Student: The target is a VRR-NUC domain-containing protein: MKGEAGLQSSCIEWFNLQFPKLKLLLFAVPNGGRRNKIEAANLKRQGVRAGVADLILLFPKGGHGSLCIEMKYKKGTQQDSQKDWQRVAEAAGNKYVVCRSLNEFMKEVKNYLGIER

The starting design is an 86-residue minibinder: DKEMEREMSKFSKQFYSKLIKVIRALRGKLPSEKTFKRLVRWAKELKKATTPEQFELWFAKIHRILYKLKGVDADKIFLDIAFSLD

Folding the sequences together gives this model.
Amino acid sequence: MKGEAGLQSSCIEWFNLQFPKLKLLLFAVPNGGRRNKIEAANLKRQGVRAGVADLILLFPKGGHGSLCIEMKYKKGTQQDSQKDWQRVAEAAGNKYVVCRSLNEFMKEVKNYLGIER
Amino acid sequence: DKEMEREMSKFSKQFYSKLIKVIRALRGKLPSEKTFKRLVRWAKELKKATTPEQFELWFAKIHRILYKLKGVDADKIFLDIAFSLD
Repeated sequence: MKGEAGLQSSCIEWFNLQFPKLKLLLFAVPNGGRRNKIEAANLKRQGVRAGVADLILLFPKGGHGSLCIEMKYKKGTQQDSQKDWQRVAEAAGNKYVVCRSLNEFMKEVKNYLGIER
Repeated sequence: DKEMEREMSKFSKQFYSKLIKVIRALRGKLPSEKTFKRLVRWAKELKKATTPEQFELWFAKIHRILYKLKGVDADKIFLDIAFSLD
């Protein structure tokens, strides 16, 4: 698997190996991929939203409720819906980061958790 | 997924068993007895969580209070709890 999906998979694998006790608290948000019009409408009715972060770590830390992580590959940039969602998530007390590599993901997770591993 | 819910329930119970000891140890540093009783009540709800969202709901309430205590690094304590689980 290559590209952004491959990067995300590597990040999840690293997290589960490094922090096996927290694996149930890091999860991907299904907000990508191609869908027909009916499928997209059904998912929207069920609460799926455009622009939500790719990964969420549901562990409160440092006055933040969670860590929201947007994965970007190479020169990918945030879309307007992602920027909008970021503003809402941060206002609600979550931390939001953009990661472009496994190394950035590792650094941001360690910084959020306040650990040297 | 019943397997995921069982695994999450096990995590919640193990986390609770250490969290409640911390809440009791911090009793003298809390602003009131009412606050202590509230934290204990929320911890008991956390114990029952079978999804990450249920766990987060109660843990966030507890974190919001304990994070602000002077002389206590509650965030380090919580992470230590998580890493001490079996």

Where do they meet?

Tutor: Binder helix 1 lies against the target's helical Leu24 and Leu25. Helices 3 and 4 cover a target loop running from Leu58 through Phe59, Pro60 and Lys61 to Gly62 and Gly63, and helix 4 also reaches target Phe19, Leu113 and Ile115. All structures and binding changes here are computed predictions, not measurements. Each trial is compared with the reference, the best design so far.

Student: Might the S84Q variant be expected to bind more poorly?

Tutor: No; predicted binding is similar. At this helix 4 position, neither serine nor glutamine keeps a steady contact with the target, so the starting design remains the reference.

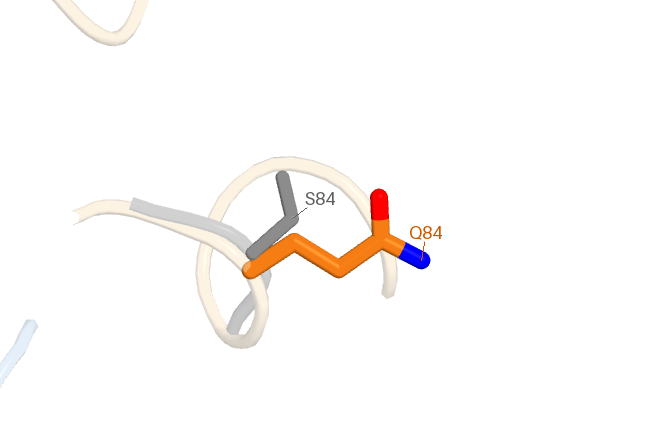
S84Q is shown with the old side chain gray and the new one orange; target residues, blue in close-ups, are too distant to appear. Dashes in these pictures mark polar contacts in a single prediction; only those that persist from model to model count as bonds in the text.

Student: What is the expected effect of E53F?

Tutor: It is expected to enhance binding. Binder Glu53, in helix 3, only grazes target Phe27 and Leu58, whereas phenylalanine rests against both. An aromatic ring probably suits this hydrophobic patch better than a carboxylate does. Although binder Glu56 loses contact with target Pro60, E53F joins the reference.

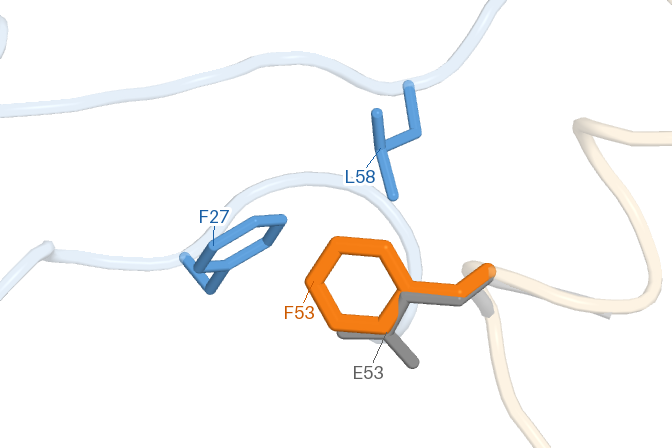
E53F is shown with target Phe27 and Leu58.

Student: Can D75H be regarded as beneficial?

Tutor: No, it is predicted to be detrimental. Binder Asp75, in helix 4, lies against target Lys61 and hydrogen-bonds to the Gly62 backbone. Histidine touches target Phe59, Lys61 and Leu113 and bonds to the Pro60 and Leu113 backbones instead. Those new contacts may not repay losing the original bond and a negative charge near lysine. Asp75 stays.

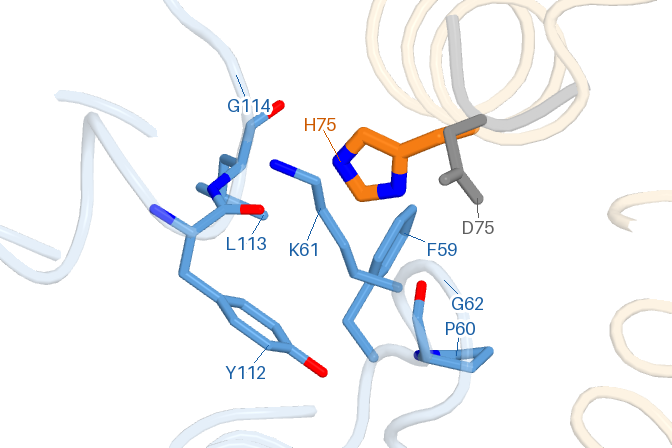
D75H is shown with target Phe59 through Gly62 and Tyr112 through Gly114.

Student: After H63N, how well does this binder bind?

Tutor: Far less well, according to the prediction. Binder His63, in helix 3, sits against target Pro60, Lys61 and Gly63. The asparagine variant cannot be placed reliably on the target, so the importance of the ring's fit is only an inference.

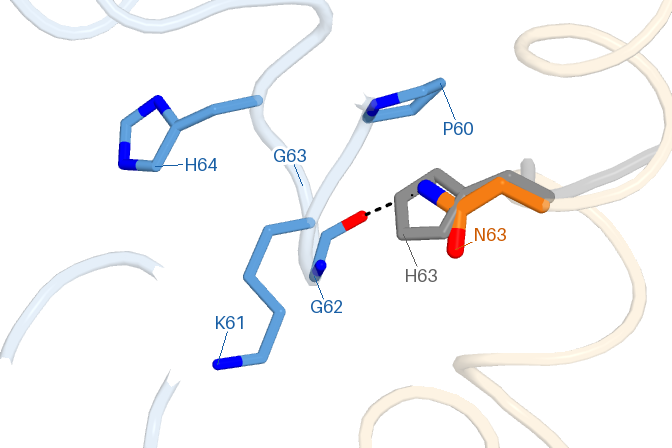
H63N is shown with target Pro60 through His64.

Student: Does F53V make a stronger binder, a weaker one, or no change?

Tutor: A weaker one, as modelled. Valine loses the contact with target Phe27 and scarcely reaches Leu58. Being hydrophobic is apparently not enough here: the side chain also needs reach, so the binder keeps Phe53.

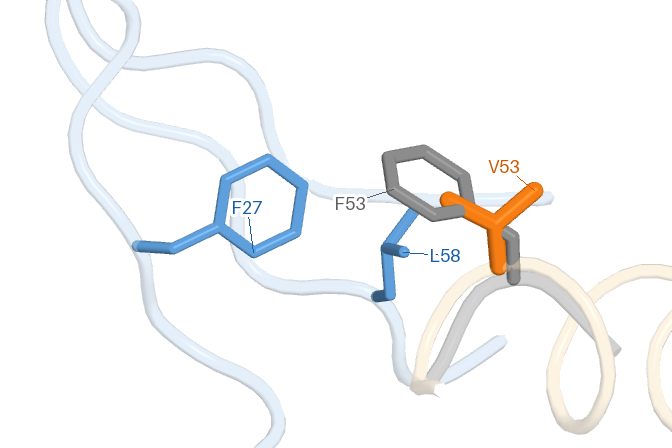
F53V is shown beside target Phe27 and Leu58.

Student: Might S84Q weaken binding now that the binder carries Phe53?

Tutor: No; similar binding is again expected. Binder Ser84 just brushes target Lys21, and glutamine finds no lasting partner. Binder Phe83 loses contact with target Leu22 at no evident cost, and the reference stands.

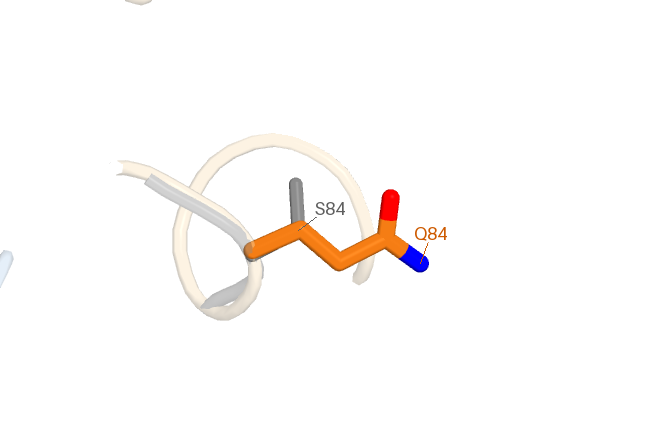
S84Q is shown with no target residue near enough to draw.

Student: In short, what should M8R do to binding?

Tutor: It is expected to diminish binding greatly. Binder Met8, in helix 1, nestles against target Leu24 and Leu25. Arginine yields no trustworthy bound arrangement to inspect, but a charged group is plausibly a poor partner for two leucines.

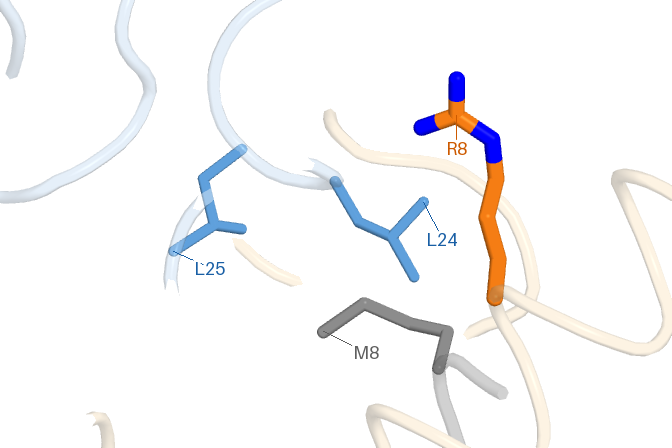
M8R is shown with target Leu24 and Leu25.

Student: Is L85W beneficial for engaging the target?

Tutor: No, the prediction is that it hurts. Binder Leu85, in the terminal loop, hydrogen-bonds through its backbone to target Lys21. Tryptophan loses that bond and only skims the lysine, perhaps because its bulk shifts the backbone.

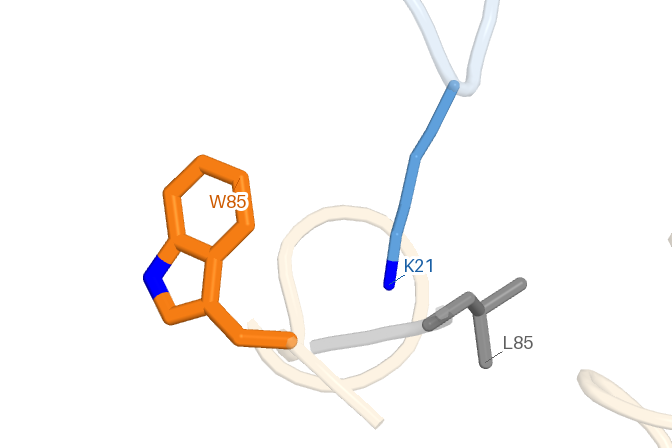
L85W is shown with target Lys21, the old binder laid onto the new pose.

Student: How well does the binder bind after F59A?

Tutor: It is predicted to bind far better. The binder's Phe59, in helix 3, contacts the target's Phe59 and Pro60. Alanine keeps only the proline contact, but binder Phe78 now settles against both target residues, while binder His63 loses target Gly63. The large ring probably crowds this spot, and removing it lets a neighbour fit. F59A is carried forward.

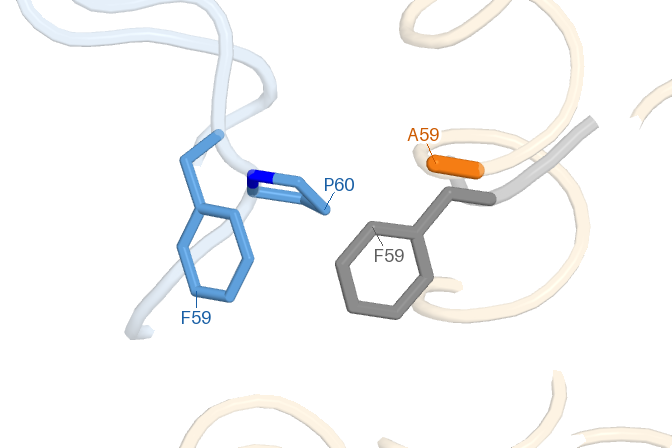
F59A is shown with the target's Phe59 and Pro60.

Student: How would you sort P52L: stronger, weaker or unchanged?

Tutor: Much weaker, by prediction. Binder Pro52, in helix 3, lightly touches target Leu24, Leu25 and Leu58. Leucine presses against target Leu25, Phe27 and Leu58, but binder Phe55 loses its hold on that Leu25. The larger side chain may displace its neighbour, or proline's rigidity may matter. Added contacts need not mean a better fit.

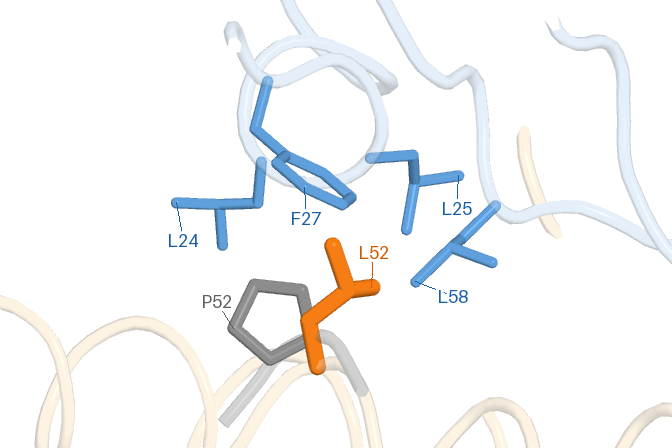
P52L is shown with target Leu24, Leu25, Phe27 and Leu58.

Student: Might the Y67T variant bind more poorly?

Tutor: Yes, far poorer binding is expected. Binder Tyr67, in helix 3, lies over target Gly62 and Gly63, while threonine makes no stable contact. Glycines leave their backbone accessible to a flat ring, and threonine is probably too short to get there.

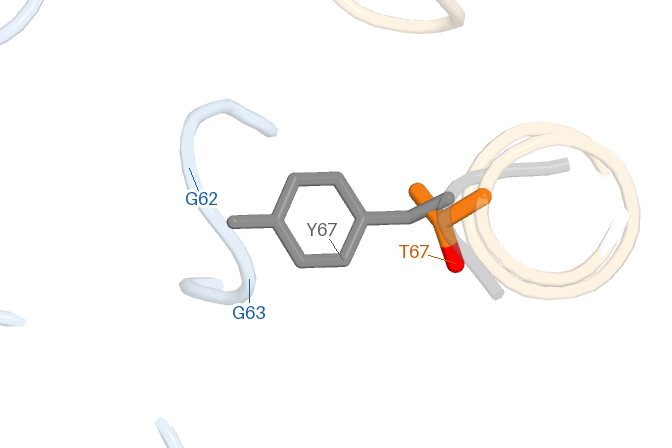
Y67T is shown with target Gly62 and Gly63.

Student: What effect is expected from L85T?

Tutor: Essentially no effect is expected, so the binder retains Leu85. Threonine preserves the backbone hydrogen bond to target Lys21. Together with the tryptophan result, this suggests that the side chain can vary provided the bond survives.

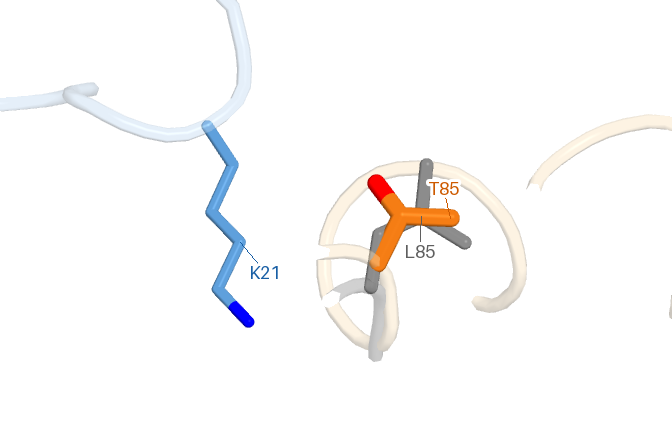
L85T is shown beside target Lys21.

Student: Can E56G be counted as beneficial?

Tutor: Yes, it is predicted to help. Binder Glu56, in helix 3, leans on target Leu58, which glycine hardly touches. Elsewhere, however, binder Met8, Phe11 and Phe15 gain contacts with target Leu25, Leu24 and Phe59, respectively. Removing a charged side chain from this hydrophobic surface may let helix 1 settle closer, outweighing glycine's usual cost in a helix. E56G enters the reference.

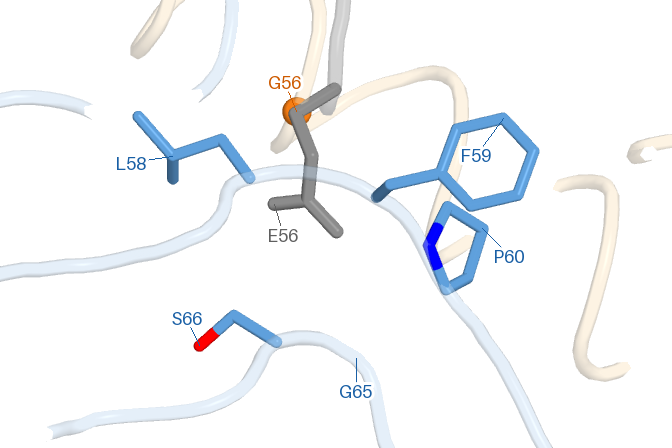
E56G is shown with target Leu58, Phe59, Pro60, Gly65 and Ser66.

Student: After A82V, how well does it bind?

Tutor: About as well as before, in the model. Binder Ala82, in helix 4, touches target Phe59. Valine adds target Lys21 and Leu22, but binder Phe15 loses target Phe59. The gains and the loss may cancel, and the replacement is not kept.

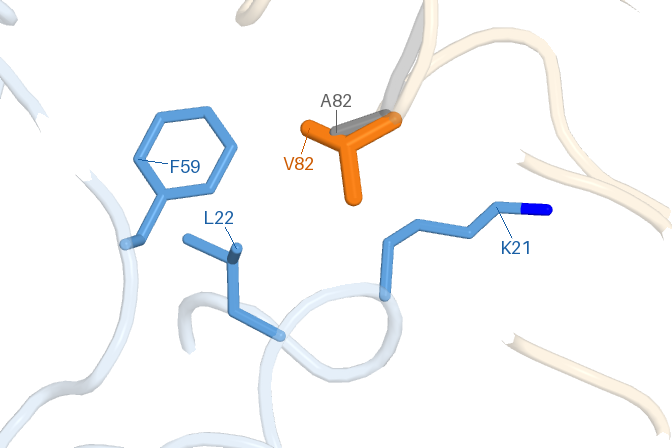
A82V is shown with target Lys21, Leu22 and Phe59.

Student: Which bin does A60L belong in: stronger, weaker or no change?

Tutor: Weaker, by a large predicted margin. Both alanine and leucine at this helix 3 position contact target Gly65. With leucine, binder Leu79 gains target Leu113, but binder Phe11, Phe15 and Phe53 lose target Leu24, Phe59 and Ile56, respectively. The extra bulk seems to wedge the surfaces apart.

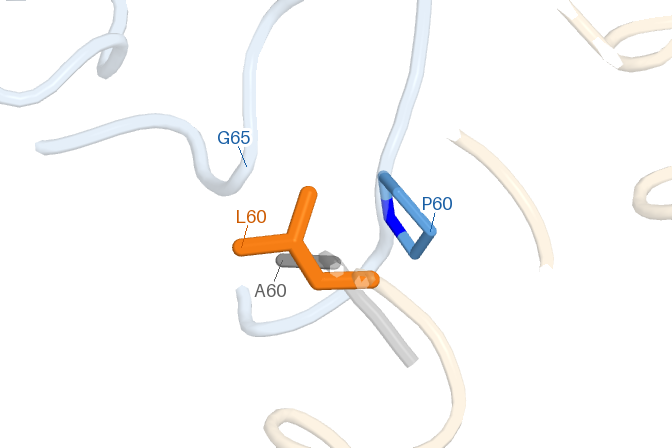
A60L is shown with target Pro60 and Gly65.

Student: Would D75K be expected to bind more poorly?

Tutor: Yes, much poorer binding is expected. Lysine loses the aspartate's hydrogen bond to the target Gly62 backbone and makes only glancing contact with target Lys61, where like charges may repel. A new bond from binder His63 to the target Gly63 backbone does not make up for it. Histidine also loses the Gly62 bond and the negative charge, which suggests a shared cause.

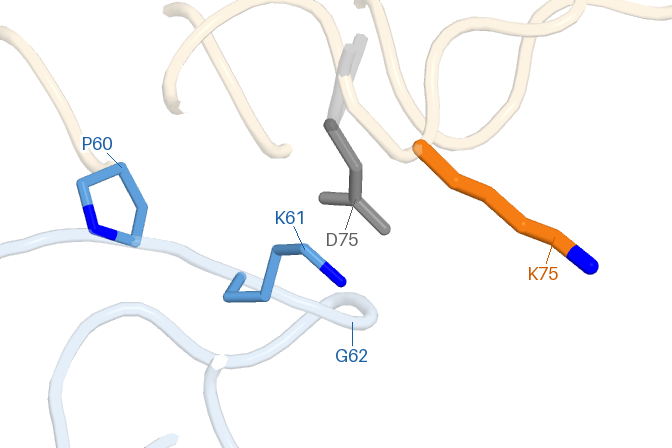
D75K is shown with target Pro60, Lys61 and Gly62.

Student: Briefly, what is the expected effect of D86R?

Tutor: No appreciable effect is predicted. Asp86 is the binder's last residue, and both it and arginine merely brush target Lys21. Reversing a charge seems to matter little where contact is so slight.

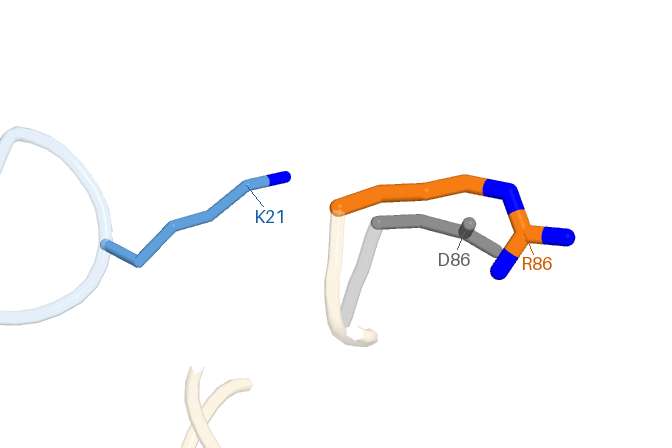
D86R is shown with target Lys21.

Student: Does H63D benefit engagement of the target?

Tutor: No, it is predicted to be strongly detrimental. Binder His63 contacts target Pro60 and Lys61 in this reference, and aspartate keeps only the proline. Binder Phe53 also loses target Ile56. Since asparagine fares badly too, histidine's size and shape probably matter more than offering the lysine an opposite charge.

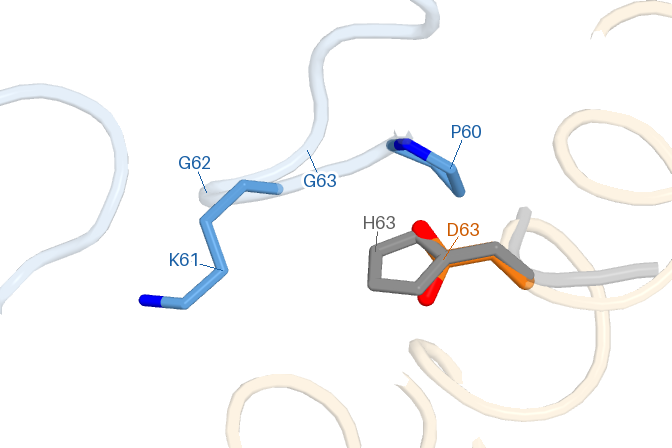
H63D is shown with target Pro60 through Gly63.

Student: How well does the binder do after D86P?

Tutor: Its computed binding is about the same, and the reference is unchanged. Proline, like aspartate, has only marginal contact with target Lys21. Binder Phe15 loses target Phe59 without a clear penalty, so that contact may be dispensable.

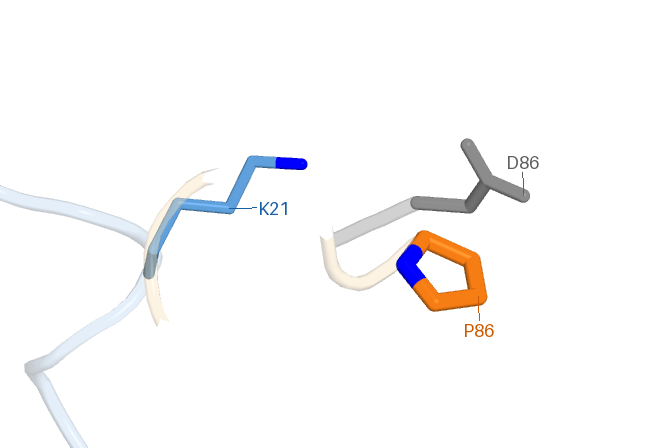
D86P is shown beside target Lys21.

Student: Which design is best overall?

Tutor: The one carrying E53F+E56G+F59A. It is predicted to bind far better than the start, and its interface is modelled with confidence. Its sequence is: DKEMEREMSKFSKQFYSKLIKVIRALRGKLPSEKTFKRLVRWAKELKKATTPFQFGLWAAKIHRILYKLKGVDADKIFLDIAFSLD

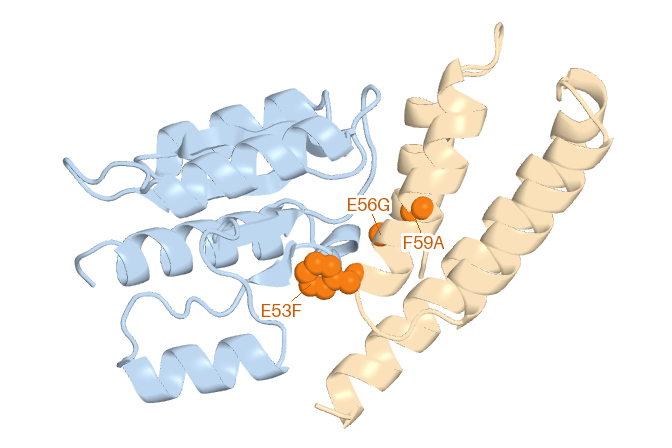
The final complex is shown with the target pale blue, the binder pale orange and the E53F+E56G+F59A positions as orange spheres.

Student: What does this target want from a binder?

Tutor: The predictions favor hydrophobic cover for its hydrophobic patches. Binder Met8 and Phe11 cover target Leu24 and Leu25, and a large ring at binder position 53 reaches target Phe27, Ile56 and Leu58. Binder Phe78, Leu79 and Ala82 gather around target Phe59, while binder Phe83 meets target Phe19, Leu22 and Ile115, though several of these positions are untested.

Along the target's loop from Pro60 to Gly63, they favor the rings of binder His63 and Tyr67, with binder Asp75 bonding to the target backbone. They also favor compact residues where helix 3 comes close: binder Pro52, Gly56, Ala59 and Ala60.

The changes to avoid are bulk at those close positions, arginine at binder position 8, shorter side chains at 53, 63 or 67, and loss of the aspartate at 75. Binder positions 84 and 86 appear tolerant, 82 accepts valine, and 85 seems able to vary as long as its backbone still bonds to target Lys21.